# Fitting an antibody to a lysine-rich patch on an ABC transporter binding protein

A lysine-rich surface poses a mixed chemical problem. Each lysine ends in a positive charge on a flexible hydrocarbon stalk, so a binder can pair with the tip or pack along the stalk, and it must accommodate any hydrophobic side chains in between.

The target here is a phosphate/phosphite/phosphonate ABC transporter substrate-binding protein from Flavobacteriales, possibly just one domain of it. The binder is an antibody Fv. Every structure and outcome below is a computational prediction, with no bench measurement behind it.

Target: MKYIIISFLLSVLFIFQGTTHAQNLVPVESTIEHADKLRPCLLVYVDPEPKTLKKAWRDFLKEKYDFKLKGIGFLSNKDVLSAKKVTLPAISPNALDFYTEIVPDANGSQMKVFASYG

Starting Fv: VH: QVQLVQSGAEVRKPGASVTVSCKTSGYTFTDYNIVWVRQAPGQGLEWMGVIDPEDGETYFAQKFKGRVTLTRDTSTSTVFMELSSLRSDDTAIYYCARRVFNYDGDDLIDYFDFWGQGTLVTVSS VL: DIVMTQSPLSLPVTPGEAASISCRSSQSLVHSDGNIYVDWYLQKPGQSPQLLIYLVSNRYTGVPHRFSGSGSGTEFTLKISRVEAEDVGVYYCMQNLKGYTFGQGTKVEIK

Computed backbone of the complex, before any changes:
């Protein structure tokens, strides 16, 4: 996995945790199947239920980075949201595709974040 | 104002391929997905696949994987559907439609708001 | 795969009467976000389909208030409070939780 993307995802999750006051997030490297390929991602478990987490995550990304999360991807998986062709000049001049999967977990939500150059 | 205009009727023999175009206007082409839905004579509606015109990402109903190809041309705001290895039971009207897959407030919505006029594809020996 | 089953398949009505169309899914259509992913479409004779209702009960822009949707879990209903001549056509429910699956259609016609 590319260091720049991983560092970005880690910093986003760290800033998000600070704005929610919900818990200390413990991101771990994992994989997710997307577009018929295994993609590297960061996995976290988060206390809120999926609907609450999705709202907080969408609001955070819009406020902090001006990302507009849209639904896209597999039709059987409304759990994956994306912001495509977003630019973060401080990180890279290249556009990024940013993805989030949020699904139920026993005590809240499982969240996977990943990104790729578009 | 939003308009999807499809190419004209096609006649093909079994084993051939066909391409149907869907030209869009009245909105930003890359902001919405395009779905393809077909309707055999006297039958109901059957979803085939979807394309995101921004990056060309596609997804297909399992029945059509390997036979349908969706592409787009952003310079002409046009989507193309190619169906290969045609059979007589592929005779149908093929529709393109605009997919809205967005948040409306806190609710994620997913529906088809504007449809093309349909393209009859006839497959006969 | 999720199967959508409509009843009745044919519904002759007198203008001004109410009409009710049922749709059942083979599995729950409730998503973890709390939404239920069922739409209703109308295909008038010789026309392309048009959206009527989304997320079970929301009327799409410009859809007359005589159309209403309801349901939960696996059972859904479209009601037309007073059928007008322009309401003839085939009505389809569609699930959009996992891919897209249409019901068989219900043909509404004036008798």

Numbering runs sequentially along each chain. A script picks the mutations, and each candidate is compared with the parent, meaning the best design so far.

## 1. Heavy-chain D52Y/Y103L

D52 in CDR-H2 forms a salt bridge with target K84, while Y103 in CDR-H3 packs against target R58 and L81. The model says this pair weakens the interface, so the parent stays.

No reliable pose emerges. Losing either a charge pair or a broad aromatic surface could be responsible.

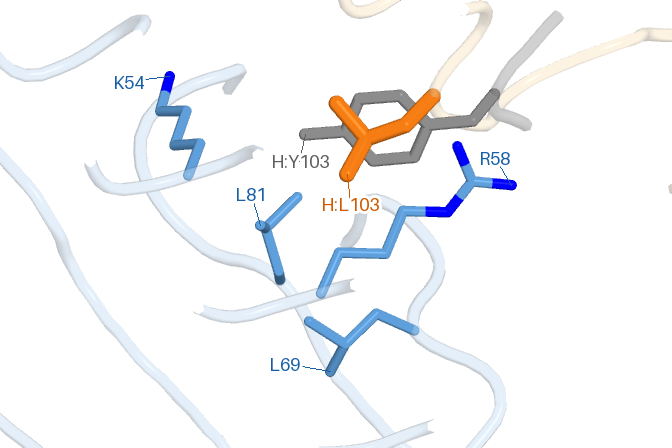
Heavy-chain Y103L near target K54, R58, L69 and L81, with the old side chain gray, the new one orange and target residues blue. Dashes in these pictures mark polar contacts in a single prediction; only those that persist from model to model count as bonds in the text.

## 2. Light-chain V30L/H31S

Both sit in CDR-L1. V30 has no consistent target contact, while H31 packs on target K78 and hydrogen-bonds to D79. The predicted binding outlook is positive, and this becomes the parent.

L30 also lacks a steady contact, and S31 keeps only the D79 bond. The pose shifts: heavy-chain V50 and E57 pick up target I72, and E54 pairs with K70. Heavy-chain D52 and D55 let go of target K84, and Y59 leaves F74. The smaller serine may permit this reseating, though neither mutation is tested alone.

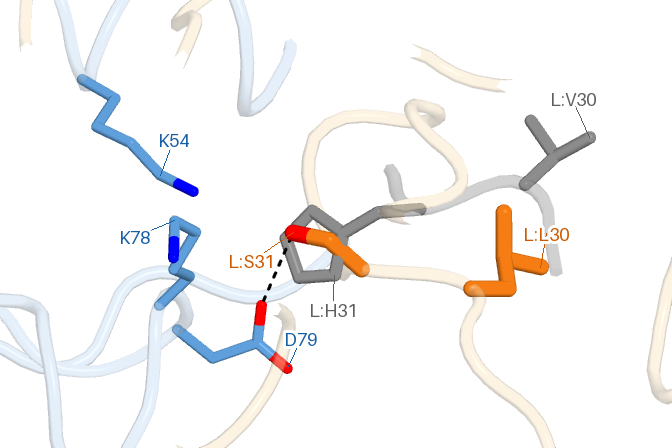
Light-chain V30L/H31S beside target K54, K78 and D79.

## 3. Heavy-chain E54D/D110L

E54 in CDR-H2 bridges target K68 and K70. D110 in CDR-H3 packs on and pairs with target K78. With these mutations, the Fv is predicted to grip far worse, and the parent is kept.

The model cannot place the complex confidently. Aspartate shortens one acid's reach and leucine removes the other charge, so pairing with several lysines may suffer at once.

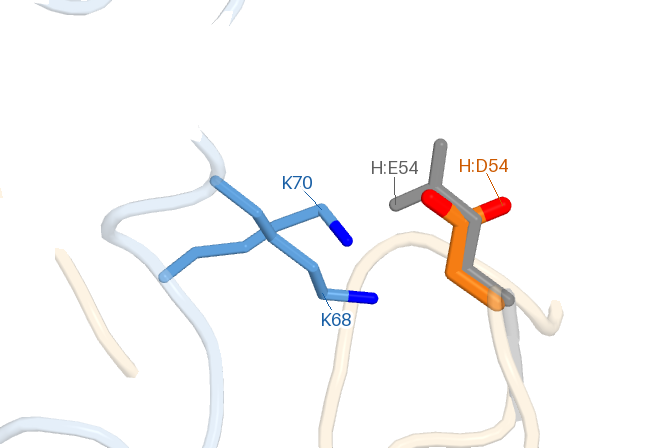
Heavy-chain E54D overlaid on the parent's pose, with target K68 and K70.

## 4. Heavy-chain D106P/L108V

In CDR-H3, D106 rests against target K51 and L108 against F74. The complex is expected to form about as readily, so the parent stands.

P106 only grazes target K51, and V108 brushes F74 and K78. Heavy-chain D107 loses its salt bridge to target K51, while F101 gains packing on G71. The original contacts are apparently dispensable or compensated.

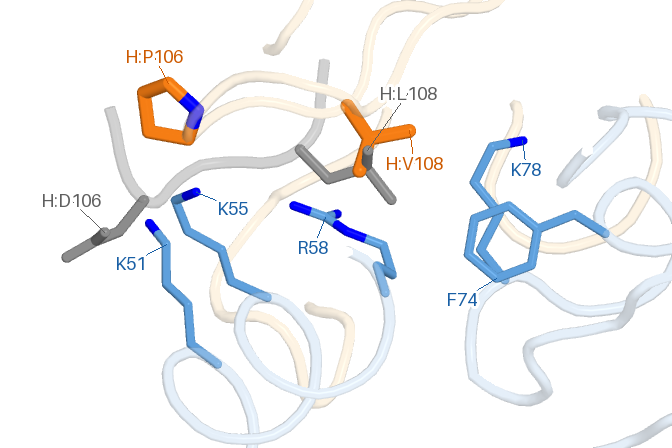
Heavy-chain D106P/L108V with target K51, K55, R58, F74 and K78.

## 5. Heavy-chain D52R and light-chain Y37I

In this parent, D52 pairs with target K70 and packs on I72. Y37 in CDR-L1 lies against target K78. The prediction is strongly unfavorable, and neither is kept.

There is no dependable pose to inspect. Arginine would put a positive charge beside a lysine, and isoleucine lacks the flat ring that suits a lysine stalk. Either could do the damage.

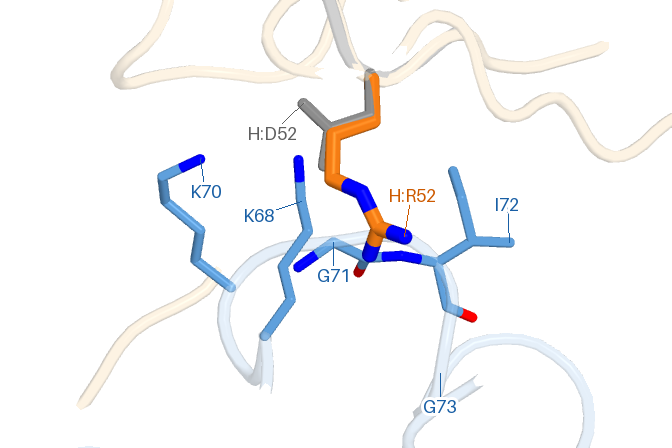
Heavy-chain D52R overlaid on the parent's pose, with target K68, K70, G71, I72 and G73.

## 6. Light-chain S32Y/N35T

S32 in CDR-L1 hydrogen-bonds to target D79 and the I102 backbone, and packs on V103. Nearby N35 grazes target K51. The model says these mutations greatly strengthen the interface, giving a new parent.

Y32 retains a backbone hydrogen bond to target D79 and spreads across D79, E101, V103 and P104. T35 still only grazes K51. The ring's wider coverage is a plausible explanation, but a contribution from T35 cannot be excluded.

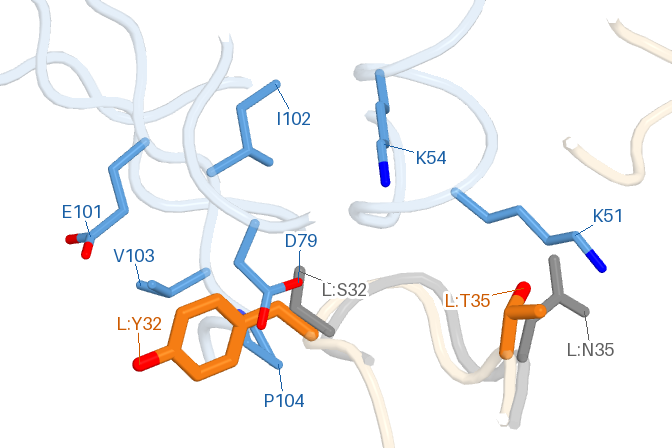
Light-chain S32Y/N35T with target K51, K54, D79, E101, I102, V103 and P104.

## 7. Heavy-chain D107N

D107 in CDR-H3 forms a salt bridge with target K51. The computed binding outlook is neutral, so the parent is unchanged.

N107 hydrogen-bonds to the same lysine, while heavy-chain T30 loses a backbone hydrogen bond to target K70. A neutral polar partner seems sufficient for K51.

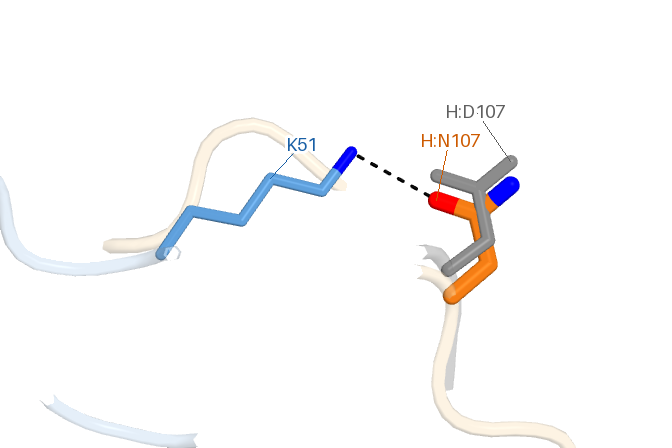
Heavy-chain D107N beside target K51.

## 8. Heavy-chain Y59T

Y59 in CDR-H2 covers target I72, L75 and S76. With threonine here, the predicted grip is about the same, and the parent stays.

T59 touches only I72. The ring's extra contacts apparently add little, perhaps because other binder residues also cover target L75.

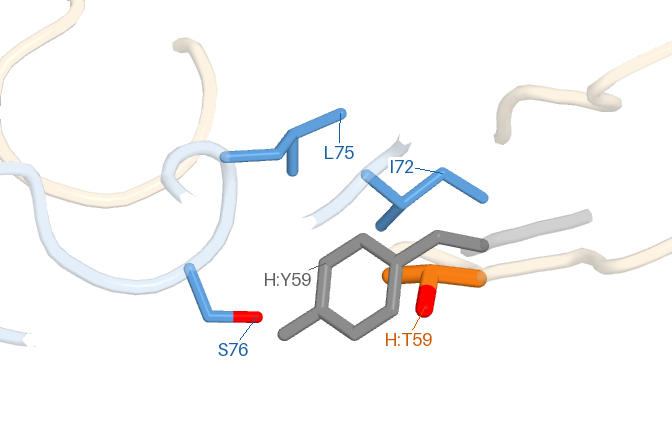
Heavy-chain Y59T with target I72, L75 and S76.

## 9. Heavy-chain D55F

D55 in CDR-H2 has no persistent target contact in this parent. After the mutation, the complex is expected to form less readily, so it is dropped.

F55 packs on target K85, which does not explain the decline. One possibility is that an acid helps near so many lysines even without a fixed partner.

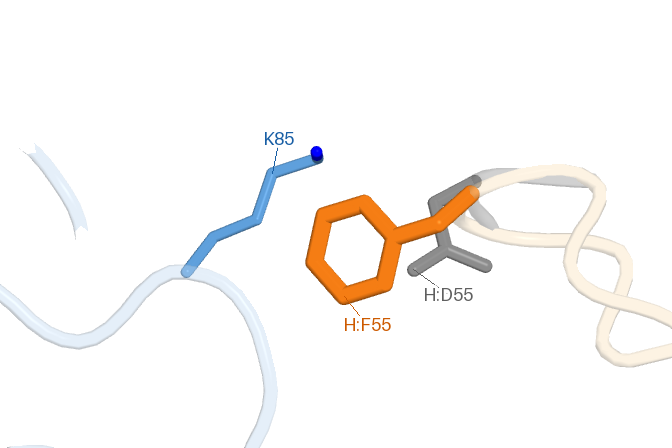
Heavy-chain D55F beside target K85, with the parent overlaid on the new pose.

## 10. Heavy-chain D106G and light-chain Y37K

D106 lightly touches target K51 and K55, and Y37 packs on target K78. The computed effect is strongly unfavorable, and the parent is retained.

No convincing pose is found. Lysine at light-chain 37 would face another lysine, making it the likelier culprit, although glycine could also loosen CDR-H3.

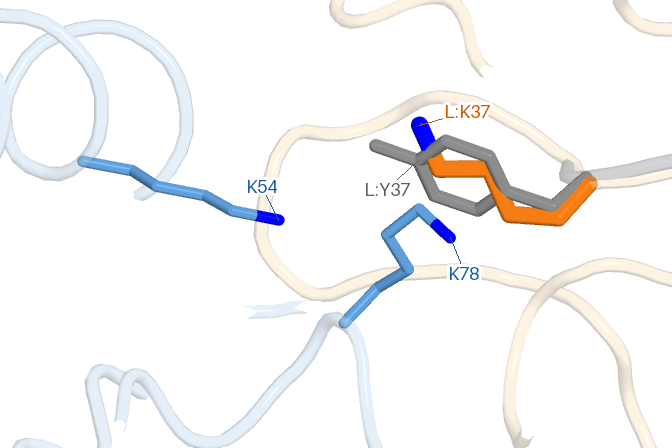
Light-chain Y37K overlaid on the parent's pose, with target K54 and K78.

## 11. Heavy-chain D55E/D106Y

D55 lacks a steady partner, and D106 skims target K51 and K55. The model says the pair leaves interface strength about where it was, so the parent stays.

E55 reaches target K68, while heavy-chain E54 loses its packing there. Y106 lies across target K51, T52 and K55. One contact merely changes hands, and the ring's added coverage brings no evident net benefit.

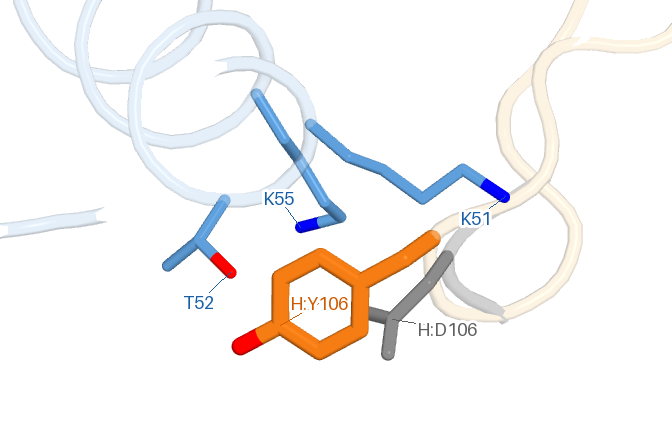
Heavy-chain D106Y with target K51, T52 and K55.

## 12. Heavy-chain Y59F and light-chain S31K

Y59 packs on target I72, L75 and S76, and S31 hydrogen-bonds to target D79. The predicted binding outlook is negative, so neither carries forward.

F59 keeps I72 and L75, and K31 forms a salt bridge with D79. Heavy-chain E54 gains a bridge to target K85, and D55 and E57 to K84. However, heavy-chain T30, V50 and E54 lose contacts with target K70, L75 and K68, respectively. Since position 59 tolerates threonine, I suspect the long lysine unsettles the fit, but this pair cannot establish that.

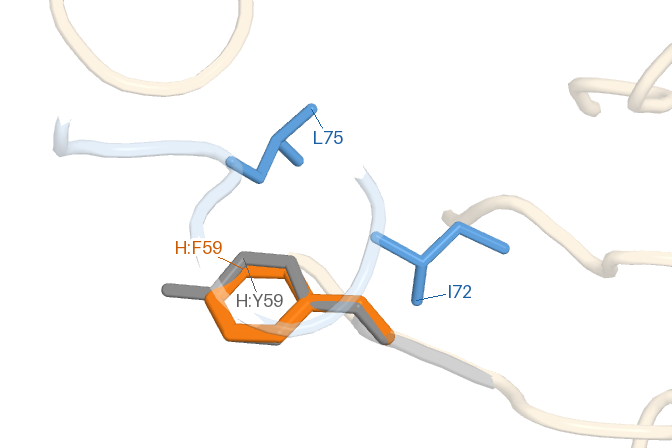
Heavy-chain Y59F with target I72 and L75, the parent overlaid on the new pose.

## 13. Light-chain Y37L/L97N

Both residues pack on target K78, and L97 in CDR-L3 also makes a backbone-to-backbone hydrogen bond with it. With these mutations, the Fv is predicted to grip much worse, and the parent holds.

L37 still touches K78, while N97 keeps the hydrogen bond but loses the packing. Light-chain S31 releases target D79, and heavy-chain Y59 releases S76. A poorer enclosure for K78 is the likely cause. Every candidate replacing Y37 fares badly, though each carries a second mutation.

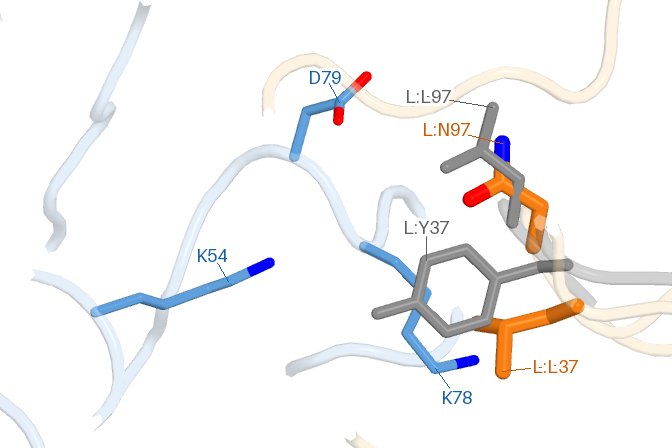
Light-chain Y37L/L97N with target K54, K78 and D79.

## 14. Light-chain Y32R

Y32 makes a backbone hydrogen bond to target D79 and covers D79, E101, V103 and P104. With arginine, the complex is expected to form more readily, and this becomes the parent.

R32 forms a salt bridge with D79 and still packs on V103 and P104. Heavy-chain D52 gains target I72, heavy-chain E57 pairs with K84, and light-chain Y37 gains F74. Heavy-chain T30, W47 and E54 lose a hydrogen bond to target K70, packing on L75 and packing on K68, respectively. Arginine probably suits this spot by combining a long packing surface with a complementary charge.

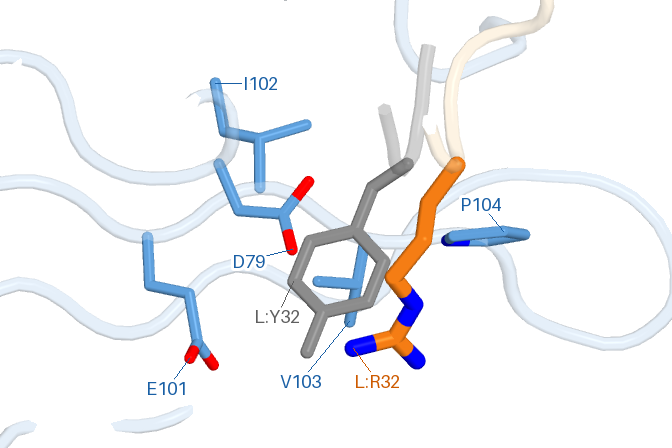
Light-chain Y32R with target D79, E101, I102, V103 and P104.

## What this target wants

Candidate 14 is the best overall, with a confidently modelled interface and far better predicted binding than the start. It carries light-chain V30L/H31S/S32R/N35T, all in CDR-L1.

Final Fv: VH: QVQLVQSGAEVRKPGASVTVSCKTSGYTFTDYNIVWVRQAPGQGLEWMGVIDPEDGETYFAQKFKGRVTLTRDTSTSTVFMELSSLRSDDTAIYYCARRVFNYDGDDLIDYFDFWGQGTLVTVSS VL: DIVMTQSPLSLPVTPGEAASISCRSSQSLLSRDGTIYVDWYLQKPGQSPQLLIYLVSNRYTGVPHRFSGSGSGTEFTLKISRVEAEDVGVYYCMQNLKGYTFGQGTKVEIK

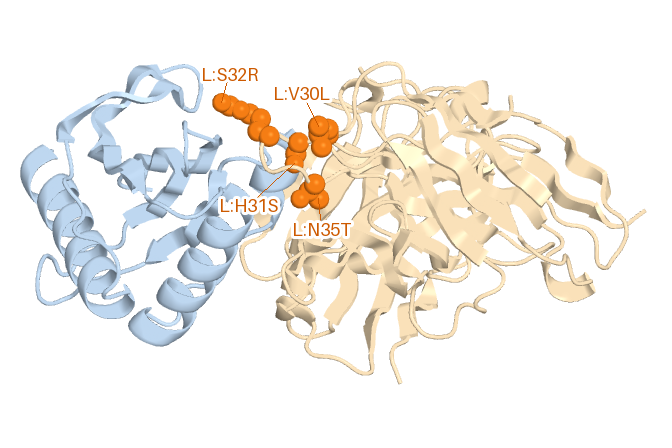
The final complex, with the target pale blue, the binder pale orange and side chains that differ from the start as orange spheres.

The predictions favor acids facing the target's lysines: heavy-chain D52 at K70, E54 at K68 and K70, E57 at K84, and light-chain D33 at K54. Heavy-chain 107 can meet target K51 with either an acid or an amide.

The target's hydrophobic I72, F74 and L75 are covered by nonpolar and aromatic side chains, including heavy-chain V50 and F101 and light-chain Y100. Heavy-chain Y103 lies against target K55 and R58. Around target K78, the predictions favor keeping light-chain Y37 and the backbone hydrogen bonds from N96 and L97. Near target D79, they favor a small polar residue at light-chain 31 and a long one at 32, where arginine does best of those tried.

Heavy-chain 59, 106 and 108 look more forgiving. Avoid phenylalanine at heavy-chain 55 and, on the evidence of paired mutations, positive charges at heavy-chain 52 or light-chain 31 and 37. Be equally wary of shortening heavy-chain E54 while removing the D110 charge. Added contacts alone do not guarantee better predicted binding.